Researcher: The target is a putative secreted protein from Salmonella enterica: MTWKQVNYNIQLADNNKDIVVTSVQKTDKLARSIYVMARMTVSGDSIIKKKNNSLIEIAAKKFESRDRELNQVWKSLPASARTALKQEQRVWVTKKEQQCGKLSDAKSEAIPAEKRISIYKCQLEMTIARTAYLDGSE

The starting binder is a nanobody, numbered sequentially rather than by an antibody scheme: EVQLQASGGGLVQPGGSLRLSCAASGIPLVLFTVSWYRQAPGKQREVVATIDIKGSTEYQDSVEGRFTISRDMAKNTVYLQMNSLKPEDTAVYFCNAARRRRKGDDYWGQGTQVTVSS

Modelled complex:
């Protein structure tokens, strides 16, 4: 049994769903098998990526909403209270980044989606607790 | 852990002065309404002076003009300067820290005895 070298070109079609597999011989069984497997993989990856992007966006928006509330509560404190608490607040920001991970990583597409979501959720929880502490509501 | 330590009490003659201190650890007093209470023998505990988070003060009528509540936020301490002391001021004095929205228990310091006697 002799193996033949077959070259394939795998491209995403203009509809961003279909995969075009091009070979020297279109009736090649191997080319058809590669096409079927590639189509299944790309469709699955696209669905997972879209779901992950949506989840990241939800987590980010929840965090950003609470971060704005924290800033509003901080600005509502008397100036003497802000001065007295300034260093404690800086220490808290550092602690939040150490415990949860950096917000820069949560915003980075180089970081896995699950990690990005985890950072936002942890930062959210710490921000809610800090807001209640500063606001006097627990 | 939260601790309020009241100190500065003692025996003094009428017309004398004392300065009470309430030092806190575990909480930043700047976020609390801090009050001095006193309790004379056989009487209910009563509020004497209060300072809120804005620094606004209120006094019981019988001590206004003689007592001054103040804060040192760098030392996390609240003071009660008591001038022109009278025998009627004889009591155990307590400091109290409360959040404006919190219901339930406040933080209380140990009492410090003030005795005004000839």
């Amino acid at each position: 049994m002799t193996w033949k070298q077959v070259n394939y070109n795998i491209q995403l079609a203009d509809n961003n769903k279909d995969i075009v597999v091009t070979s020297v011989q279109k009736t090649d069984k191997l080319a058809r098998s590669i096409y079927v497997m590639a189509r299944m993989t790309v469709s699955g990856d696209s669905i997972i990526k879209k779901k992950n992007n949506s989840l990241i966006e939800i987590a980010a928006k929840k965090f950003e909403s609470r971060d704005r509330e924290l800033n509003q509560v901080w600005k509502s404190l008397p100036a003497s209270a802000r001065t007295a608490l300034k260093q404690e607040q800086r220490v808290w920001v550092t602690k939040k980044e150490q415990q949860c991970g950096k917000l820069s990583d949560a915003k980075s597409e180089a970081i896995p989606a699950e990690k990005r979501i985890s950072i936002y959720k942890c930062q959210l929880e710490m921000t809610i607790a800090r807001t209640a502490y500063l606001d006097g509501s627990e | 852990e939260v601790q309020l330590q009241a100190s500065g009490g003692g025996l003094v003659q009428p017309g004398g002065s004392l300065r009470l201190s309430c030092a806190a650890s575990g909480i930043p007093l700047v976020l609390f309404t801090v009050s001095w209470y006193r309790q004379a023998p056989g009487k209910q505990r009563e509020v004497v002076a209060t300072i809120d988070i804005k620094g606004s003060t209120e006094y019981q009528d019988s001590v206004e003009g003689r007592f001054t509540i103040s804060r040192d936020m760098a030392k996390n301490t609240v003071y009660l300067q008591m001038n022109s002391l009278k025998p009627e001021d004889t009591a155990v004095y307590f400091c109290n820290a409360a959040r404006r929205r919190r219901k339930g228990d406040d933080y209380w310091g140990q009492g410090t005895q003030v005795t005004v006697s000839s």

Where does it sit?

Modeller: On a helical patch and its neighbouring loops. From the binder's CDR1, Pro28, Val30 and Leu31 cover a mostly nonpolar target surface around Leu85 and Tyr133. CDR2 meets the target's Pro78, and CDR3 arginines reach the stretch from Tyr133 to Gly136. All structures and effects on binding here are computed predictions, not measurements. Each candidate is built on and compared with the best design so far, the reference.

Researcher: What does Arg101Tyr do? This CDR3 arginine rests against the target's Asp135 and forms a salt bridge with it.

Modeller: It ranks worse, with no reliable pose. Tyrosine cannot supply the positive charge that pairs with aspartate, a plausible cause.

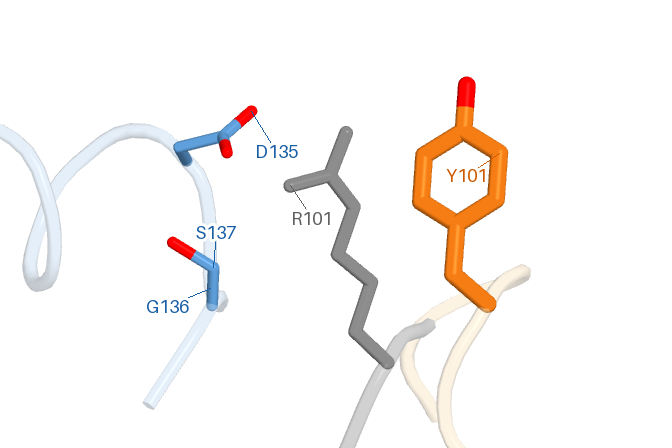
Arg101Tyr beside target Asp135, Gly136 and Ser137, with the old side chain gray, the new one orange and target residues blue. The close-ups each come from a single predicted structure, whose polar contacts are dashed; the description keeps to bonds found in a majority of the models.

Researcher: And Lys54Tyr + Arg101Lys? The binder's Lys54, in CDR2, touches target Pro78, while Arg101 has its salt bridge.

Modeller: This candidate ranks better and becomes the reference. Tyr54 keeps the Pro78 contact, Lys101 lies against target Ser137 without the bridge, and the binder's Arg99 gains a hydrogen bond to the backbone of target Glu138. An aromatic ring may suit proline, and lysine preserves the charge, but their contributions cannot be separated.

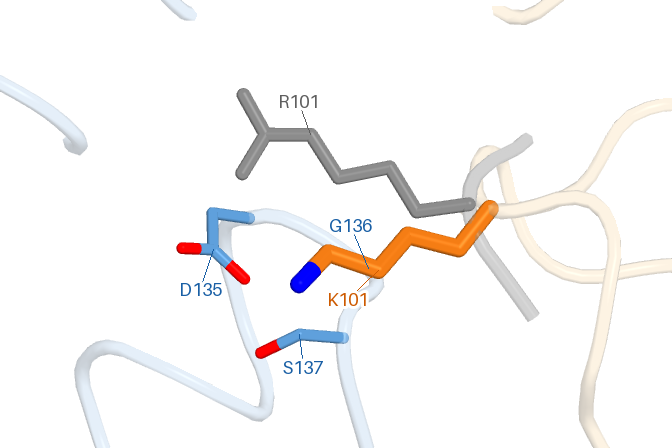
Arg101Lys with target Asp135, Gly136 and Ser137.

Researcher: Take Arg99Asp + Lys101Asn. In CDR3, Arg99 hydrogen-bonds to the target backbone at Tyr133 and Glu138 and touches Gly136; Lys101 meets Ser137.

Modeller: The pair ranks worse. Asn101 hydrogen-bonds to target Asp135, including its backbone, but Asp99 retains only the Gly136 contact, and the binder's Leu31 loses target Tyr133. Aspartate probably cannot replace arginine's long reach and hydrogen-bond donors, though removing lysine's charge could matter too.

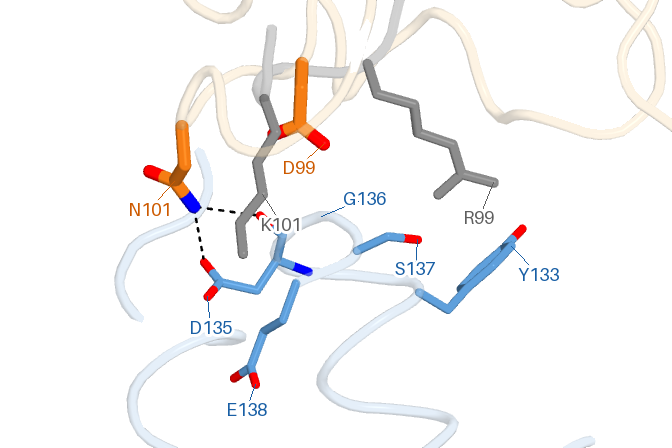
Arg99Asp and Lys101Asn with target Tyr133, Asp135, Gly136, Ser137 and Glu138.

Researcher: How about Leu31Glu + Tyr54Asn? Leu31 nestles among the target's Leu77, Leu85, Tyr133 and Leu134, and Tyr54 touches Pro78.

Modeller: That ranks far worse, and its placement is uncertain. Burying a charge among leucines is likely costly, although the lost ring at 54 may share the blame.

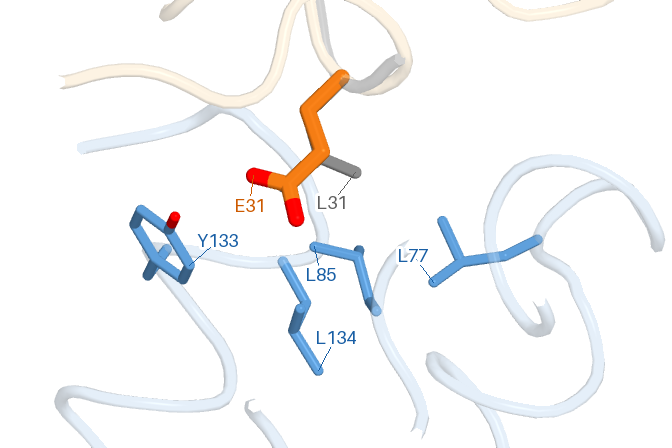
Leu31Glu overlaid on the reference pose, with target Leu77, Leu85, Tyr133 and Leu134.

Researcher: What about Leu31Tyr alone, replacing the leucine in that same cluster?

Modeller: Far worse than the reference, with no dependable pose. Here the cost belongs to position 31. Tyrosine's rigid ring and hydroxyl presumably fit poorly in a space that accommodates leucine.

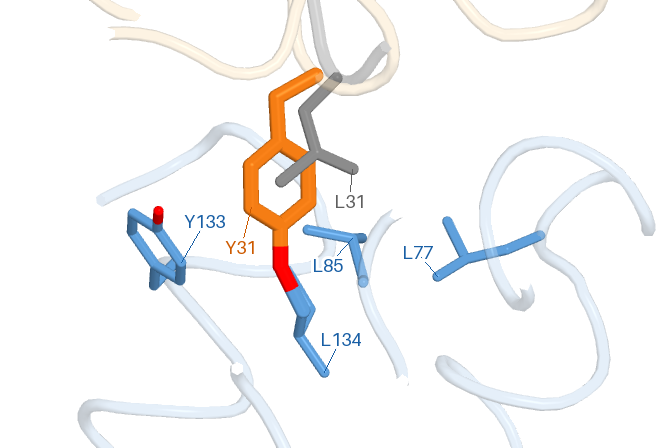
Leu31Tyr with target Leu77, Leu85, Tyr133 and Leu134.

Researcher: Consider Pro28Leu + Arg100Leu. The binder's Pro28 lies against target Leu85 and Tyr133, while Arg100 now only grazes Asp135 and Gly136.

Modeller: Together they rank far worse, leaving the pose unresolved. Proline may hold CDR1 in shape, and leucine may be ill suited to the polar stretch near Asp135. Either could be responsible.

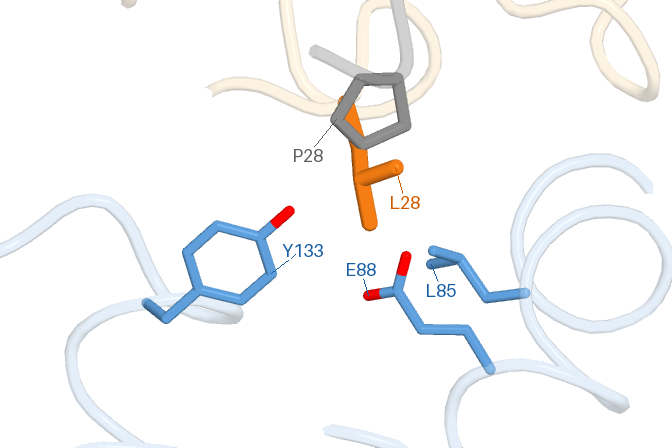
Pro28Leu with target Leu85, Glu88 and Tyr133.

Researcher: What happens with Arg99Thr, at the arginine that bonds to the target backbone at Tyr133 and Glu138?

Modeller: It ranks worse. The pose shifts, Thr99 touches only target Gly136, and the binder's Leu31 again loses Tyr133. As with aspartate, a short side chain gives up the backbone bonds, suggesting that arginine also helps seat CDR1.

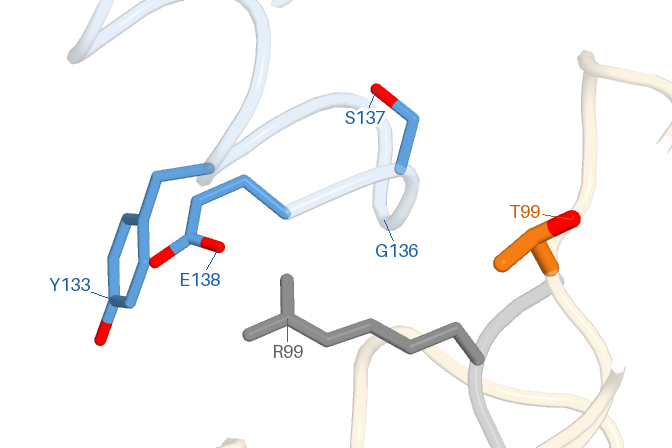
Arg99Thr with target Tyr133, Gly136, Ser137 and Glu138.

Researcher: And Arg100Gln + Arg102Leu + Lys103Glu in CDR3? Arg100 brushes target Asp135 and Gly136; the other two have no consistent target contact.

Modeller: The candidate ranks worse and cannot be placed with confidence. Lost contacts explain little here. The loop sheds considerable positive charge near the target's acidic end, which may matter, but no single substitution is implicated.

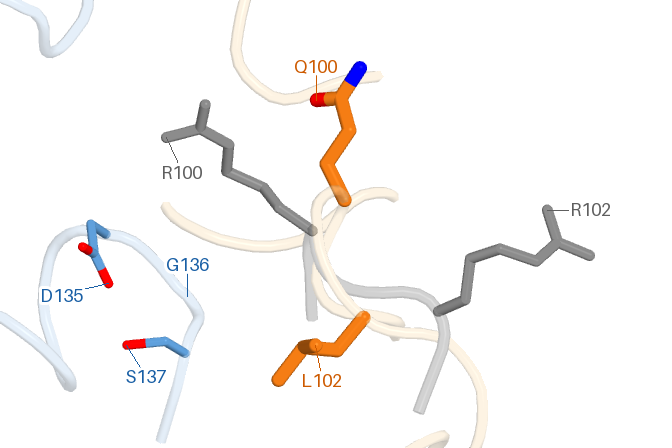
Arg102Leu and Arg100Gln with target Asp135, Gly136 and Ser137.

Researcher: How does Val30Ser + Lys101Arg fare? The binder's Val30 covers target Ala81, Ala84 and Leu85, and Lys101 touches Ser137.

Modeller: Its ranking is worse. Ser30 keeps only Ala81. Arg101 recovers the Asp135 salt bridge and the binder's Arg102 reaches target Glu138, but Arg99 loses its bond to that residue's backbone. The bridge apparently does not compensate for reduced nonpolar coverage, the rearranged CDR3, or both.

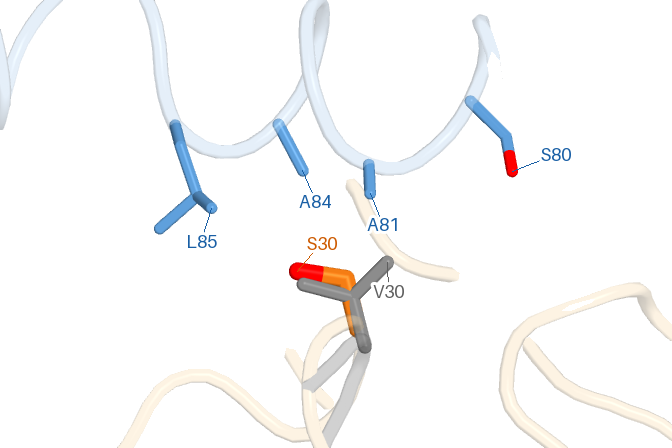
Val30Ser with target Ser80, Ala81, Ala84 and Leu85.

Researcher: What of Tyr54Leu + Arg99Lys? Tyr54 sits against target Pro78, and Arg99 bonds to the Tyr133 and Glu138 backbone.

Modeller: Worse than the reference, without a trustworthy pose. Lysine keeps the charge but lacks arginine's broad, flat array of donors, so charge alone may be insufficient at 99. The substitution at 54 leaves that reading tentative.

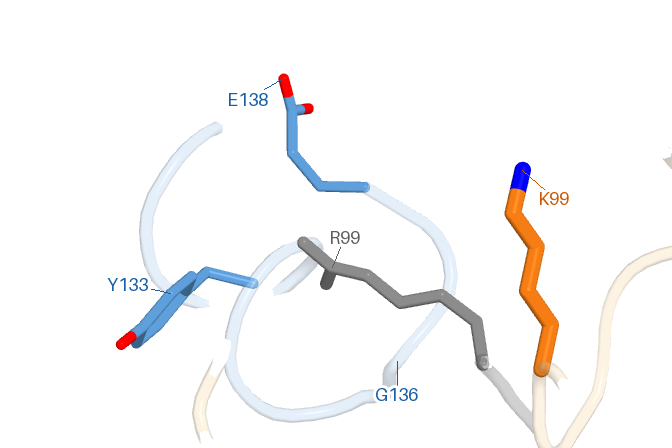
Arg99Lys with target Tyr133, Gly136 and Glu138.

Researcher: Take Leu29Ser + Gly55Leu + Arg100Gln. Neither Leu29 in CDR1 nor Gly55 in CDR2 holds a target contact, and Arg100 only skims Asp135 and Gly136.

Modeller: This ranks far better and is the new reference. Leu55 takes over target Pro78 as Tyr54 moves to Ser76. Gln100 makes a backbone-to-backbone hydrogen bond with target Gly136, while Ser29 makes no steady contact. The binder's Ile53 gains target Asp135 and framework Met73 gains Ala81, which Val30 releases.

Leucine offers proline a nonpolar surface that glycine lacks, an attractive explanation, but nothing isolates it. Gln100 also appears in an earlier candidate that ranks worse, so it guarantees no gain.

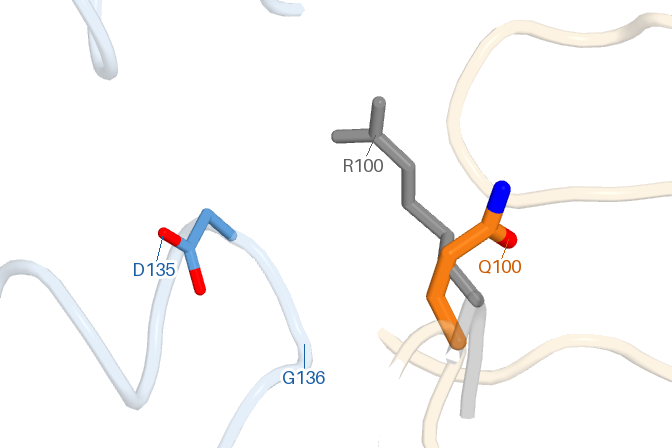
Arg100Gln with target Asp135 and Gly136.

Researcher: And Tyr54Lys + Leu55Ile? These CDR2 residues touch target Ser76 and Pro78, respectively.

Modeller: They rank far worse. Lys54 hydrogen-bonds to Ser76 and Ile55 still meets Pro78, but the binder's Met73 loses target Ala81 and Lys101 loses Gly136. Removing the ring or branching closer to the backbone may alter how the whole nanobody sits.

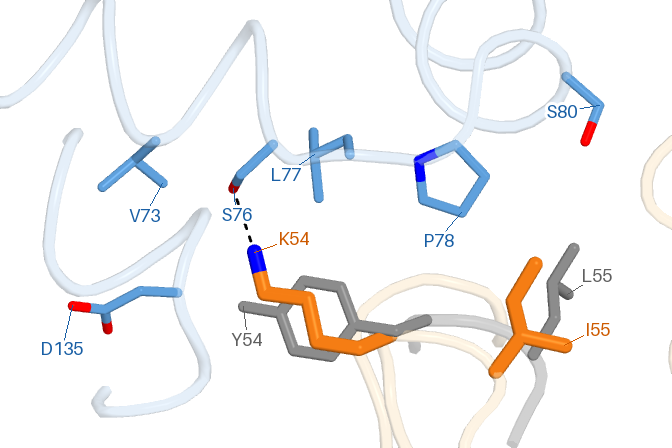
Tyr54Lys and Leu55Ile with target Val73, Ser76, Leu77, Pro78, Ser80 and Asp135.

Researcher: What about Leu31Gln + Tyr54Phe? Leu31 now contacts target Leu85, Tyr133 and Leu134, and Tyr54 contacts Ser76.

Modeller: The ranking is far worse, with no convincing pose. A polar amide in the nonpolar cluster is the likelier cause, consistent with the other Leu31 substitutions, though losing the hydroxyl at 54 may contribute.

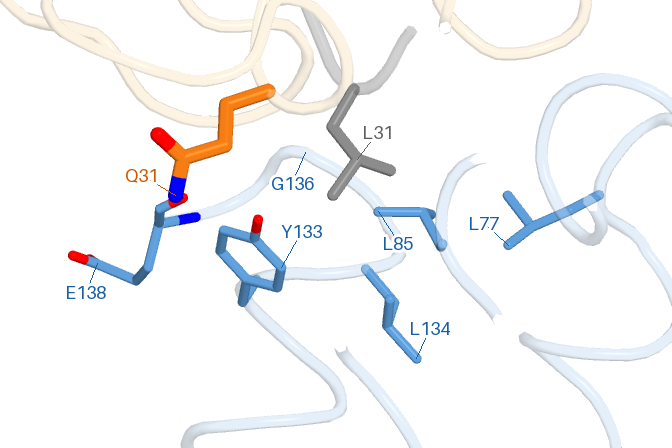
Leu31Gln with target Leu77, Leu85, Tyr133, Leu134, Gly136 and Glu138.

Researcher: Consider Ile53Val + Tyr54Lys + Arg99Asp. Ile53 touches target Asp135, Tyr54 touches Ser76, and Arg99 bonds to the Tyr133 and Glu138 backbone.

Modeller: This combination ranks far worse and has no settled placement. Aspartate replaces arginine's donors with a negative charge near target Glu138, probably unfavourably. Lys54 also features in another poorly ranked candidate, and valine's own effect remains unknown.

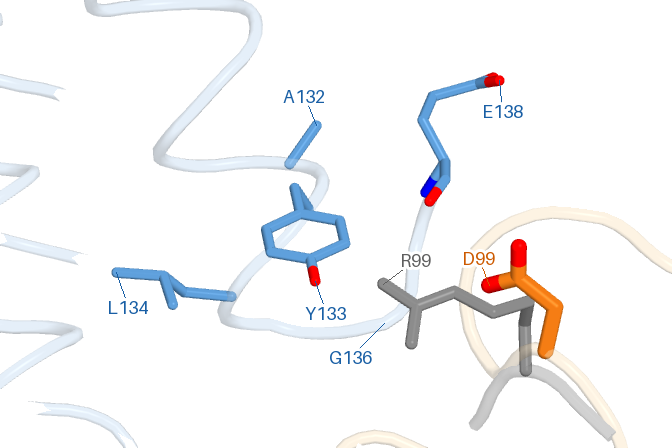
Arg99Asp overlaid on the reference pose, with target Ala132, Tyr133, Leu134, Gly136 and Glu138.

Researcher: How does Thr33Val do? This CDR1 threonine has no regular contact with the target.

Modeller: It ranks better and is carried forward. Val33 stays clear of the target too, while the binder's Lys101 gains contact with target Asp135. Swapping a hydroxyl for a methyl might adjust packing beneath the loops, but the contacts do not establish a cause.

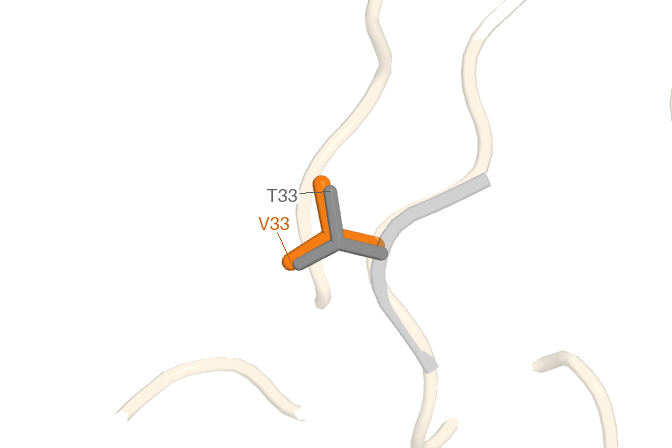
Thr33Val, with no target residue close enough to be drawn.

Researcher: Which design is best overall?

Modeller: That one, carrying Leu29Ser + Thr33Val + Lys54Tyr + Gly55Leu + Arg100Gln + Arg101Lys. It ranks far better than the start and has a confidently predicted interface: EVQLQASGGGLVQPGGSLRLSCAASGIPSVLFVVSWYRQAPGKQREVVATIDIYLSTEYQDSVEGRFTISRDMAKNTVYLQMNSLKPEDTAVYFCNAARQKRKGDDYWGQGTQVTVSS

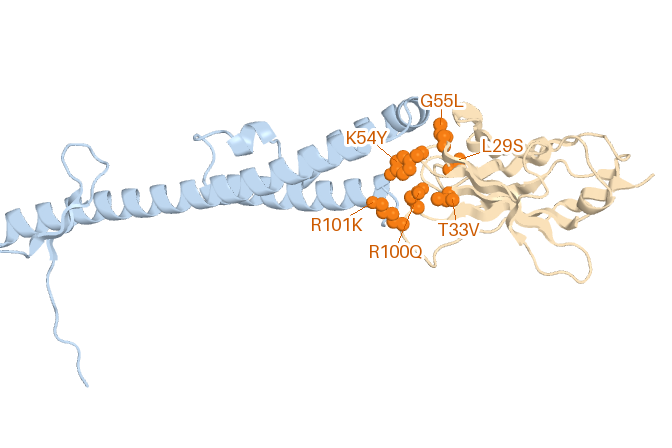
The final complex, with the target pale blue, the binder pale orange and side chains that differ from the start as orange spheres.

Researcher: What does this target want from a binder?

Modeller: The predictions favor nonpolar coverage of the target's Leu85, Tyr133 and Leu134. The binder's Leu31 is central, with Pro28 and Val30 alongside on Leu85. In CDR2, the favored arrangement puts Tyr54 against target Ser76, Leu55 against Pro78 and Ile53 against Asp135, with framework Met73 covering Ser80 and Ala81. Evidence for those positions comes from combined substitutions or contacts alone. Away from the interface, valine is preferred to threonine at 33.

At the target's acidic end, they favor long, positively charged side chains and backbone hydrogen bonds. The binder's Arg99 bonds to the Tyr133 and Glu138 backbone, Lys101 pairs with Asp135, and Arg102 pairs with Glu138. Lys101 and Arg102 also bond backbone to backbone with Gly136, whereas Gln100 keeps no steady contact in the final model.

The predictions argue against charged, polar or bulky aromatic residues at 31, short side chains at 99 and tyrosine at 101. Less certainly, they discourage replacing Tyr54 or stripping much of CDR3's positive charge.